# Redesigning a nanobody against a Cthe-2314-like HEPN domain

The target was a Cthe-2314-like HEPN domain-containing protein from Bacillota, possibly a single domain of it. The site was mostly helical, combining the start of the chain with a stretch near its far end.

Target sequence: MTLDDFHFMVGQTIMYCQVIEHDVKHIYAAMHVGDFYENLDKIKKWSLGQTVQKLKELDFNSKSHYISANDYNFLKQMTEKRNHWCHQTYQNFLYNKQFLQSKEYADECRKLAHDNGRLLDVCDALEKVRIQAVKDFGRD

Starting binder, a 112-residue nanobody: EVQLVESGGGLVQAGGSLRLSCVASGIIIDNNQMAWYRQPPGNERDWVATIFRESTVYADSVKGRFTVSRDNAKNTLYLQMNSLEPEDTATYYCWDITRRIWGQGTLVTVSS

Predicted starting complex, target first:
Amino acid sequence: MTLDDFHFMVGQTIMYCQVIEHDVKHIYAAMHVGDFYENLDKIKKWSLGQTVQKLKELDFNSKSHYISANDYNFLKQMTEKRNHWCHQTYQNFLYNKQFLQSKEYADECRKLAHDNGRLLDVCDALEKVRIQAVKDFGRD
Amino acid sequence: EVQLVESGGGLVQAGGSLRLSCVASGIIIDNNQMAWYRQPPGNERDWVATIFRESTVYADSVKGRFTVSRDNAKNTLYLQMNSLEPEDTATYYCWDITRRIWGQGTLVTVSS
């Protein structure tokens, strides 16, 4: 993978992580009892991991399971993926002038391509769930 | 009328080769971020390979055996699959990530 393509895909991946975090919080706030905007405010400082765990508990206790078990398992891993792509991605570039030719860079490119596609697929699924949950719980 | 249509699937013996095609219509795929995914019977879709511009990246399970390529003149994405194993048995899907369009899939069965 060229460095320019890597930068582009990292930018996309960061955006997908932010969209997922937004949508998970909105789904939770829609489904939780009480005022929607108060619910959002109460959870705004929750970590992604906390939010996913709380949403899973809420969703699995409901009659309608909005999100699949496989997608919850992936969302649980999202904290590590967000931290890697948002905070740790470029640290390896600091120490190795030949990093672009290294096995470590090839491994990063493989991880990036896989995470990027998985995150987009989850983004699209969660957008549909967010729209439906907001409607079903009368938050629109 | 915007669609991706996969073809080239079929029954092949272990160690054999197949080439899958993904023909796009209603869009231009030049330089797009595109991927091949596969869904084994009764399992989730697994990532196989990604192409973006001229960059290609492969899952470890297919690296060295599979090659993704693009023919811009034919508006077609290819997956060349060599040294096929029974574990490669799946429905193979083409995904234009840039356009957010999935194909309908083509079945590959690898017999032992």

All structures and binding effects described here were predicted, not measured. Residues are numbered sequentially along each chain, not by an antibody scheme.

In the starting model, the binder's second recognition loop, CDR2, covered the target's Met1, Asp5, Phe8 and Met9. Framework residues met target Arg110, CDR1 reached Gln12 and Asn116, and CDR3 lay along the helix from Gly117 to Asp124. Each variant was built from the best design so far and compared with it.

## Asn32Asp/Phe52Leu

Asn32Asp/Phe52Leu was worth a look, because it improved predicted binding. In CDR2, the smaller leucine sat against target Asp5, Phe8 and Met9 just as phenylalanine had, while position 32 in CDR1 had no steady contact in either form. Binder Val57 lost touch with target Cys109. These contacts did not explain the gain, and both substitutions were carried forward.

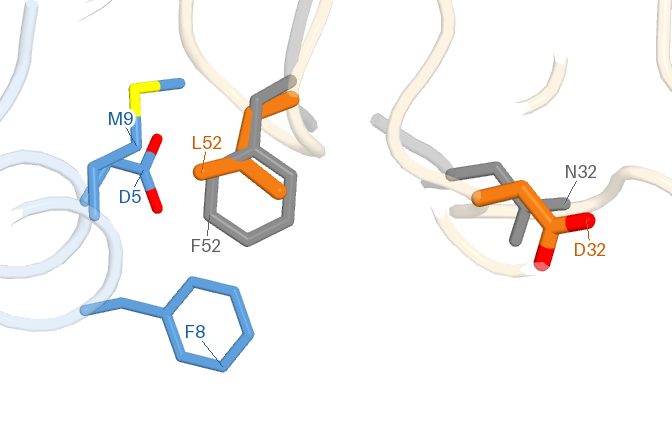
Phe52Leu and Asn32Asp with target Asp5, Phe8 and Met9, showing old side chains in gray, new ones in orange and target residues in blue. The close-ups each come from a single predicted structure, whose polar contacts are dashed; the discussion ignores those that don't recur across predictions.

## Thr50Ile/Tyr58Leu

The binder was changed by Thr50Ile/Tyr58Leu, and predicted binding suffered badly. In CDR2, Thr50 had grazed target Met9 and Ala113, whereas isoleucine pressed against Ala113. Position 58 still only brushed target Arg110.

Elsewhere, binder Leu52, Ser55 and Asp60 lost their packing against target Phe8, Asp5 and Arg110, respectively. The extra bulk at position 50 may have shifted the loop, though neither substitution was tested alone. Both were dropped.

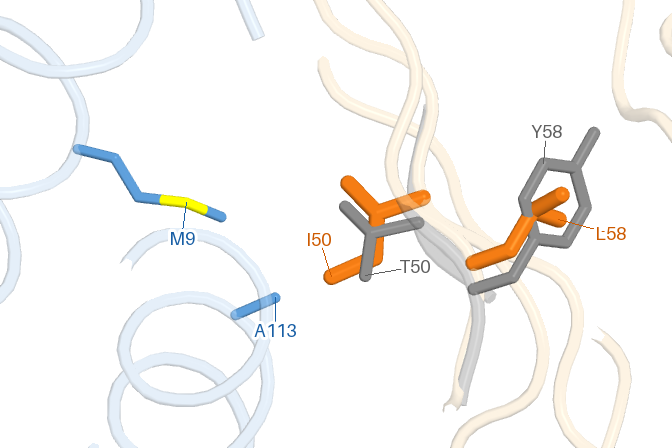
Thr50Ile/Tyr58Leu with target Met9 and Ala113.

## Glu54Asp/Ile97Phe

Grafting Glu54Asp/Ile97Phe onto the best design so far left its modeled grip about the same. Either acid at CDR2 position 54 only skimmed target Asp5. In CDR3, Phe97 kept isoleucine's contact with target Leu120 and added Gly117, but binder Trp95 lost Gly117. One ring may simply have taken over from another, and the pair was not kept.

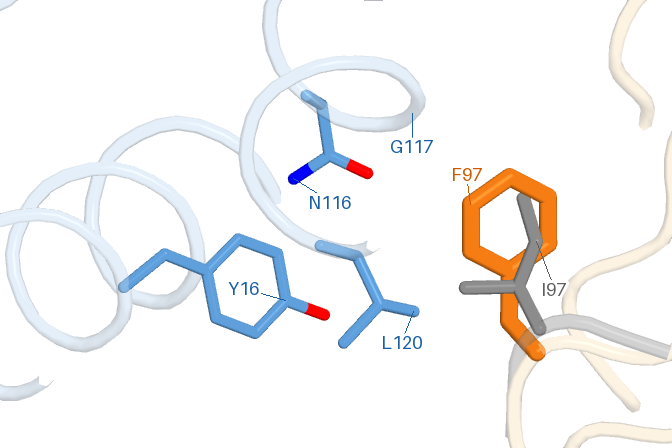
Ile97Phe with target Tyr16, Asn116, Gly117 and Leu120.

## Ser55Ala

The modeled complex suggested that Ser55Ala loosened binding. This CDR2 serine had rested against target Met1 and Asp5, hydrogen bonding to Asp5 and the backbone of Thr2. Alanine kept only the Met1 contact, which binder Val57 lost. Alanine is serine without its hydroxyl, so that group probably fastened the loop to the target's N-terminus. Serine stayed.

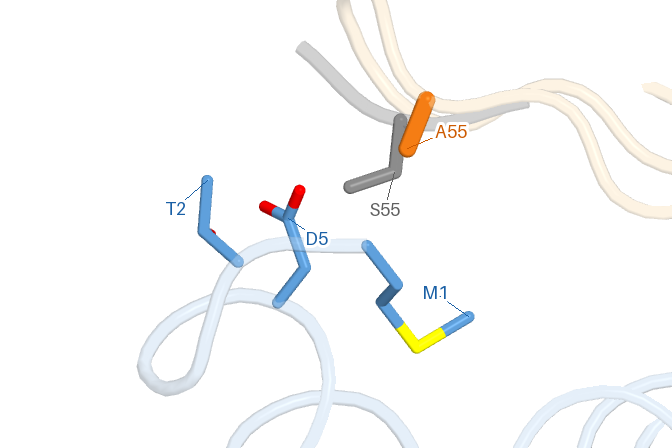
Ser55Ala with target Met1, Thr2 and Asp5.

## Tyr58Asp

In the Tyr58Asp variant, predicted recognition of the target was essentially unchanged. Both side chains at this CDR2 position made only glancing contact with target Arg110. Binder Glu54 gained a backbone hydrogen bond to target Asp5 but came near the like charges of Asp4 and Asp5.

Binder Leu52, Ser55 and Asp60 lost the same packing as in Thr50Ile/Tyr58Leu, so those losses alone were unlikely to explain that earlier drop. Tyrosine was retained.

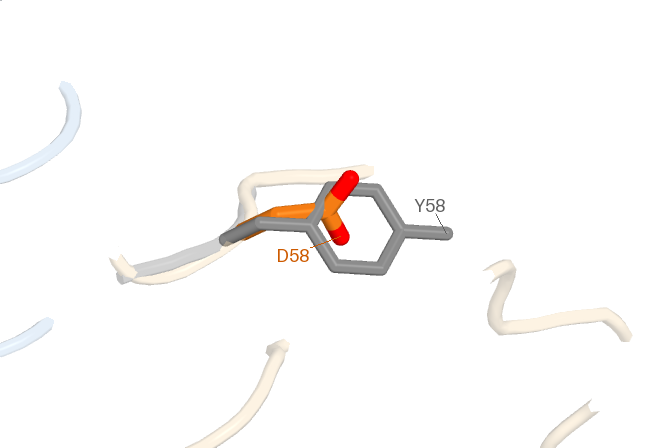
Tyr58Asp, with no target residue close enough to be drawn.

## Trp95Phe/Arg100Asn

When the binder carried Trp95Phe/Arg100Asn, its predicted affinity fell. In CDR3, tryptophan had spanned target Gly117, Leu120 and Asp121, while the smaller phenylalanine reached only Leu120. Asn100 kept arginine's contact with Leu120 but, being short and neutral, gave up the packing and salt bridge with target Asp124. Either loss could have mattered, and the pair was discarded.

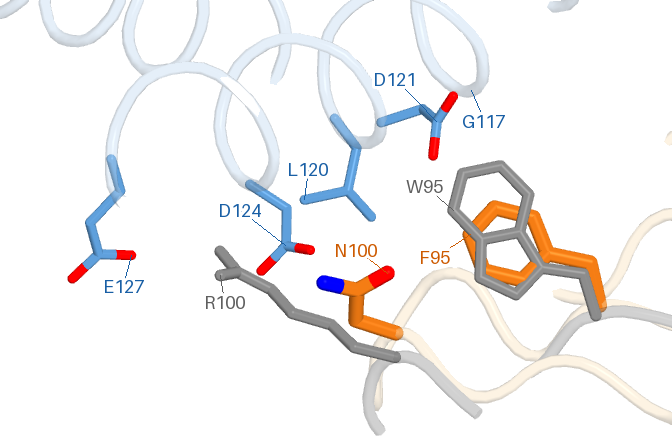
Trp95Phe/Arg100Asn with target Gly117, Leu120, Asp121 and Asp124.

## Gln33Leu/Arg100Tyr

Gln33Leu/Arg100Tyr was worth a look, because it severely impaired predicted binding. Gln33 in CDR1 had hydrogen bonded to target Gln12 and Asn116, and Arg100 had paired with Asp124. The variant could not be placed reliably, so its contacts were unknown. Leucine's side chain cannot hydrogen bond and tyrosine has no positive charge, so both polar anchors were plausibly lost. Neither substitution was kept.

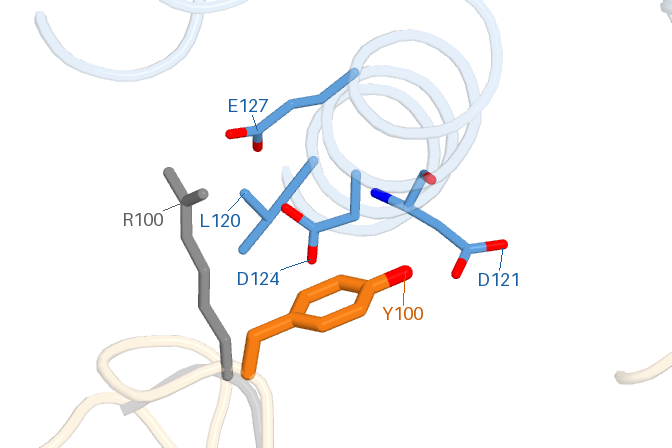
Arg100Tyr laid onto the earlier design's pose, with target Leu120, Asp121, Asp124 and Glu127.

## Ser55Lys/Val57Thr

The binder was changed by Ser55Lys/Val57Thr, and a large loss of predicted binding followed. No trustworthy arrangement of the complex emerged. A long lysine may not have fitted where serine bonded to target Thr2 and Asp5, despite its complementary charge. Threonine, also in CDR2, brought a hydroxyl where valine had made nonpolar contact with target Met1, Arg110 and Ala113. Both were set aside.

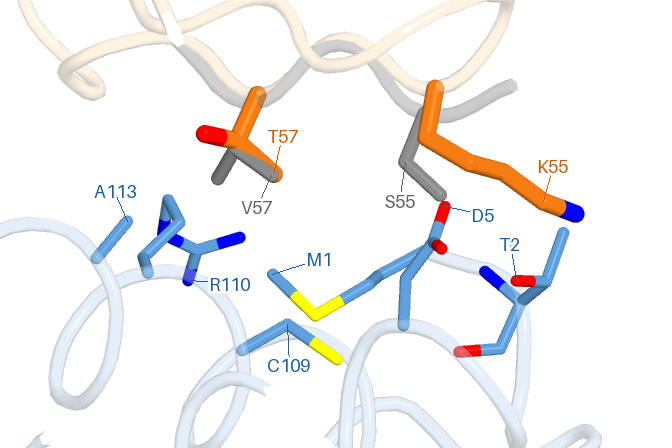
Ser55Lys/Val57Thr laid onto the earlier design's pose, with target Met1, Thr2, Asp5, Arg110 and Ala113.

## Val57Ala/Tyr58Phe

Grafting Val57Ala/Tyr58Phe onto the best design so far loosened its modeled grip. Valine had nestled among target Met1, Arg110 and Ala113, whereas alanine scarcely reached Cys109, Arg110 and Ala113. Position 58 remained peripheral, and binder Glu44 gained a hydrogen bond to target Asn70. Since position 58 had tolerated aspartate, the shortened side chain at 57 was the likelier cause. The pair was dropped.

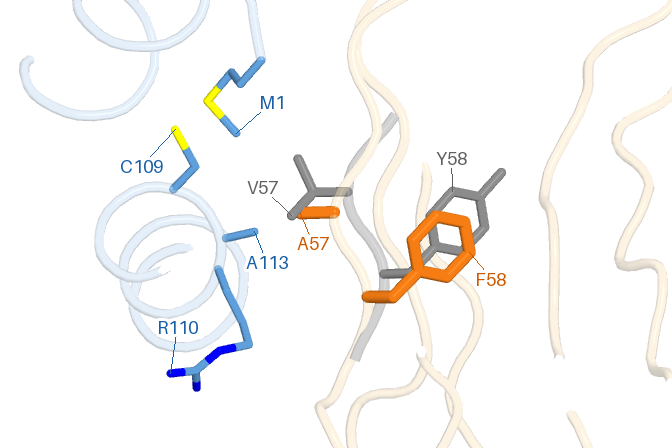
Val57Ala/Tyr58Phe with target Met1, Cys109, Arg110 and Ala113.

## Gln33His/Val57Tyr

Modeling suggested that Gln33His/Val57Tyr greatly loosened binding. The binder's position became too uncertain to assign contacts. Histidine may have missed glutamine's hydrogen bonds to target Gln12 and Asn116, or tyrosine may have overfilled valine's space by Met1, Arg110 and Ala113. Neither was carried forward.

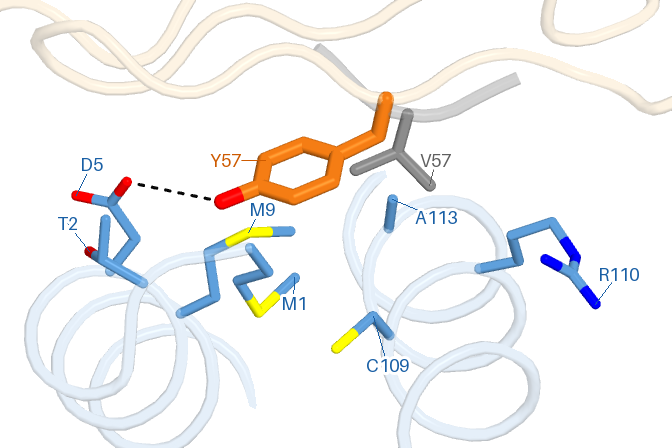
Val57Tyr with target residues including Met1, Cys109, Arg110 and Ala113.

## Leu52Phe/Arg100Asn

In the Leu52Phe/Arg100Asn variant, predicted recognition was far poorer. The restored phenylalanine met target Asp5, Phe8 and Met9, as leucine had. Asn100 lost the packing on target Leu120 and the salt bridge to Asp124, which it now hardly touched. Earlier variants lacking Arg100 had also suffered, which pointed to the arginine, although the reversal at 52 may have contributed. Leu52 and Arg100 stayed.

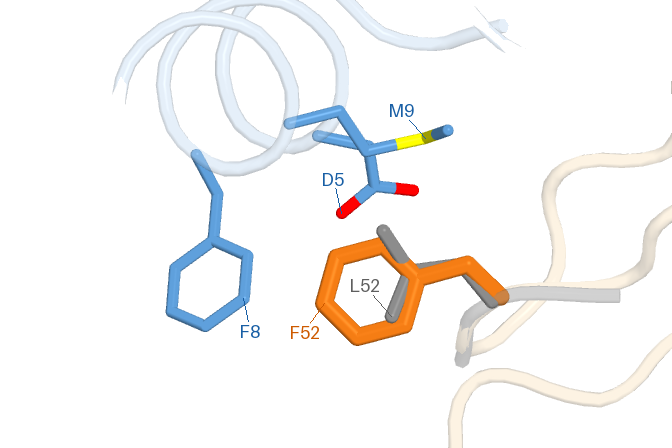
Leu52Phe with target Asp5, Phe8 and Met9.

## Glu54Arg

When the binder carried Glu54Arg, its computed affinity fell. Glutamate had only skimmed target Asp5, while arginine formed a salt bridge with Asp4 and a backbone hydrogen bond to Asp5. However, binder Leu52 came away from target Phe8. Salt bridges at the rim of an interface often give little, and this one may not have repaid the disturbance to CDR2. The substitution was not kept.

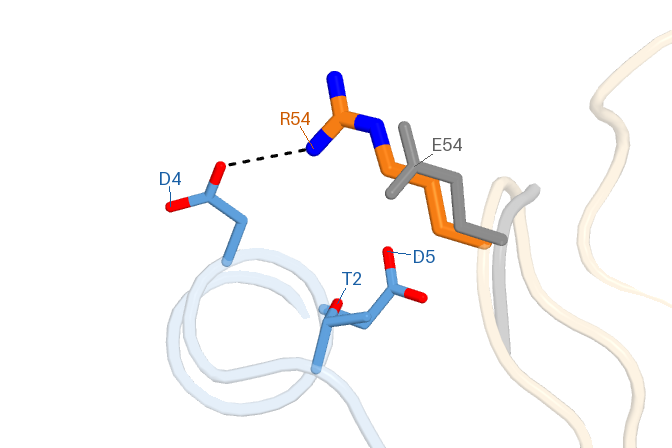
Glu54Arg with target Thr2, Asp4 and Asp5.

## Arg53Asn/Thr56Ile

Arg53Asn/Thr56Ile was worth a look, because it improved predicted binding. Arg53 in CDR2 had formed a salt bridge with target Asp5 in the starting model, but only grazed it in the best design so far. Asparagine packed against Asp5 and hydrogen bonded to it, perhaps because a short polar group suited that distance.

Position 56 had no steady contact before or after, though it could have influenced loop shape, and binder Val57 regained target Cys109. Both substitutions were carried forward, their separate contributions unknown.

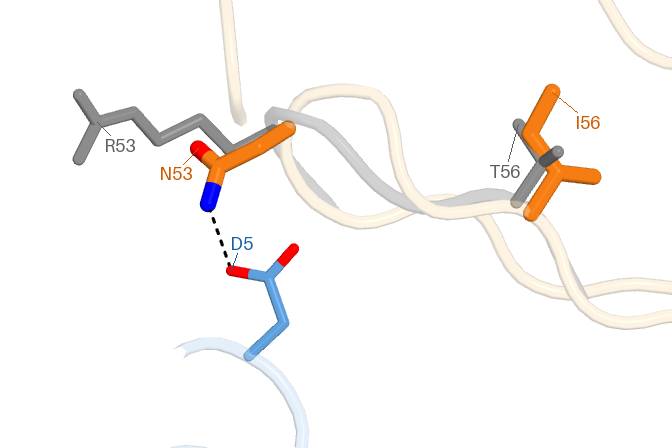
Arg53Asn/Thr56Ile with target Asp5.

## Ile97Met

The binder was changed by Ile97Met, and predicted binding strengthened. In CDR3, methionine kept isoleucine's contact with target Leu120 and added Asn116, although binder Val57 let go of Cys109. Unlike the phenylalanine tried here earlier, it left binder Trp95 on target Gly117. A flexible, unbranched chain probably found extra surface without crowding its neighbor. Met97 was kept.

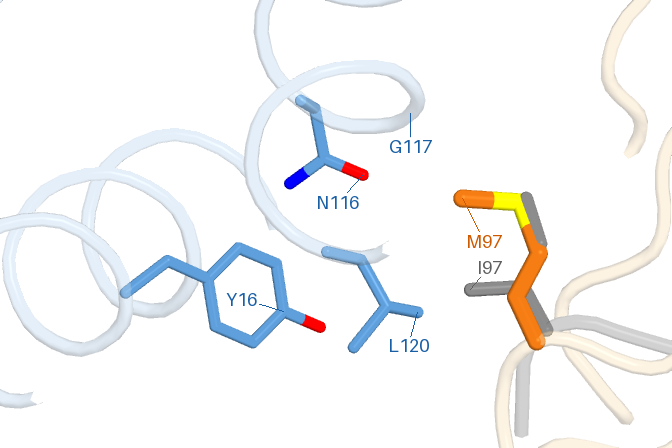
Ile97Met with target Tyr16, Asn116, Gly117 and Leu120.

## Ser55Ala/Arg100Ser

Grafting Ser55Ala/Arg100Ser onto the best design so far sharply loosened its modeled grip. No dependable complex was found. The variant lacked both the hydroxyl that had engaged target Thr2 and Asp5 and the charge that had paired with Asp124, probably weakening both ends of the interface. Both substitutions were discarded.

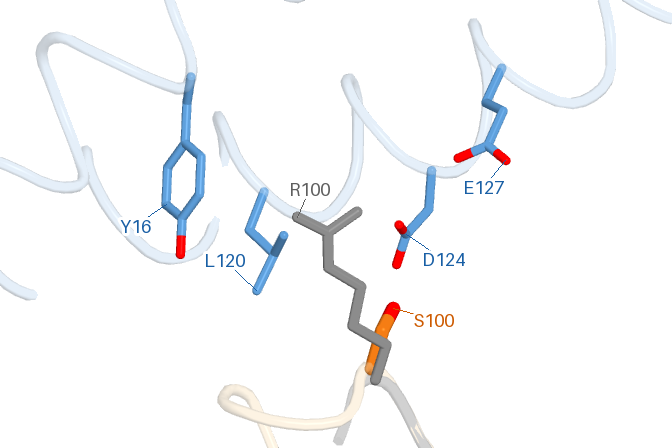
Arg100Ser laid onto the earlier design's pose, with target Tyr16, Leu120, Asp124 and Glu127.

## The resulting design

The best design overall carried Asn32Asp/Phe52Leu/Arg53Asn/Thr56Ile/Ile97Met. It was predicted to bind far better than the start, and its interface was modeled with confidence.

Final sequence: EVQLVESGGGLVQAGGSLRLSCVASGIIIDNDQMAWYRQPPGNERDWVATILNESIVYADSVKGRFTVSRDNAKNTLYLQMNSLEPEDTATYYCWDMTRRIWGQGTLVTVSS

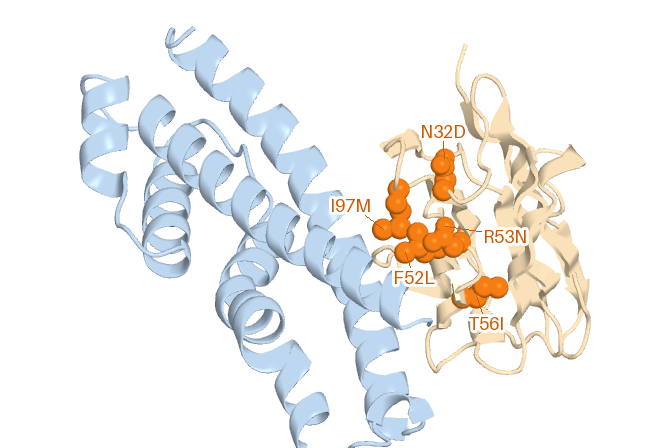
The whole final complex, with the target in pale blue, the binder in pale orange and the side chains that differ from the start as orange spheres.

## What this target wants from a binder

Near the target's N-terminus, the predictions favored short hydrogen-bonding side chains: binder Ser55 for target Thr2 and Asp5, and probably Asn53 for Asp5. Moderately sized nonpolar residues did best beside them, with binder Leu52 on target Phe8 and Met9 and binder Val57 among Met1, Arg110 and Ala113, though both were only varied in pairs.

Along the later helix, they favored a broad aromatic at binder position 95, a flexible methionine at 97 and an arginine at 100 to reach target Asp124. Binder Gln33 linked target Gln12 and Asn116. Framework Trp47 and Asp60 held target Arg110 but were never varied.

The models argued against removing the binder's Ser55 hydroxyl or placing arginine at 54 just because target acids lie nearby. On the less direct evidence of paired substitutions, they also discouraged replacing Gln33 or Arg100, shrinking Trp95, resizing Val57 and adding bulk at position 50.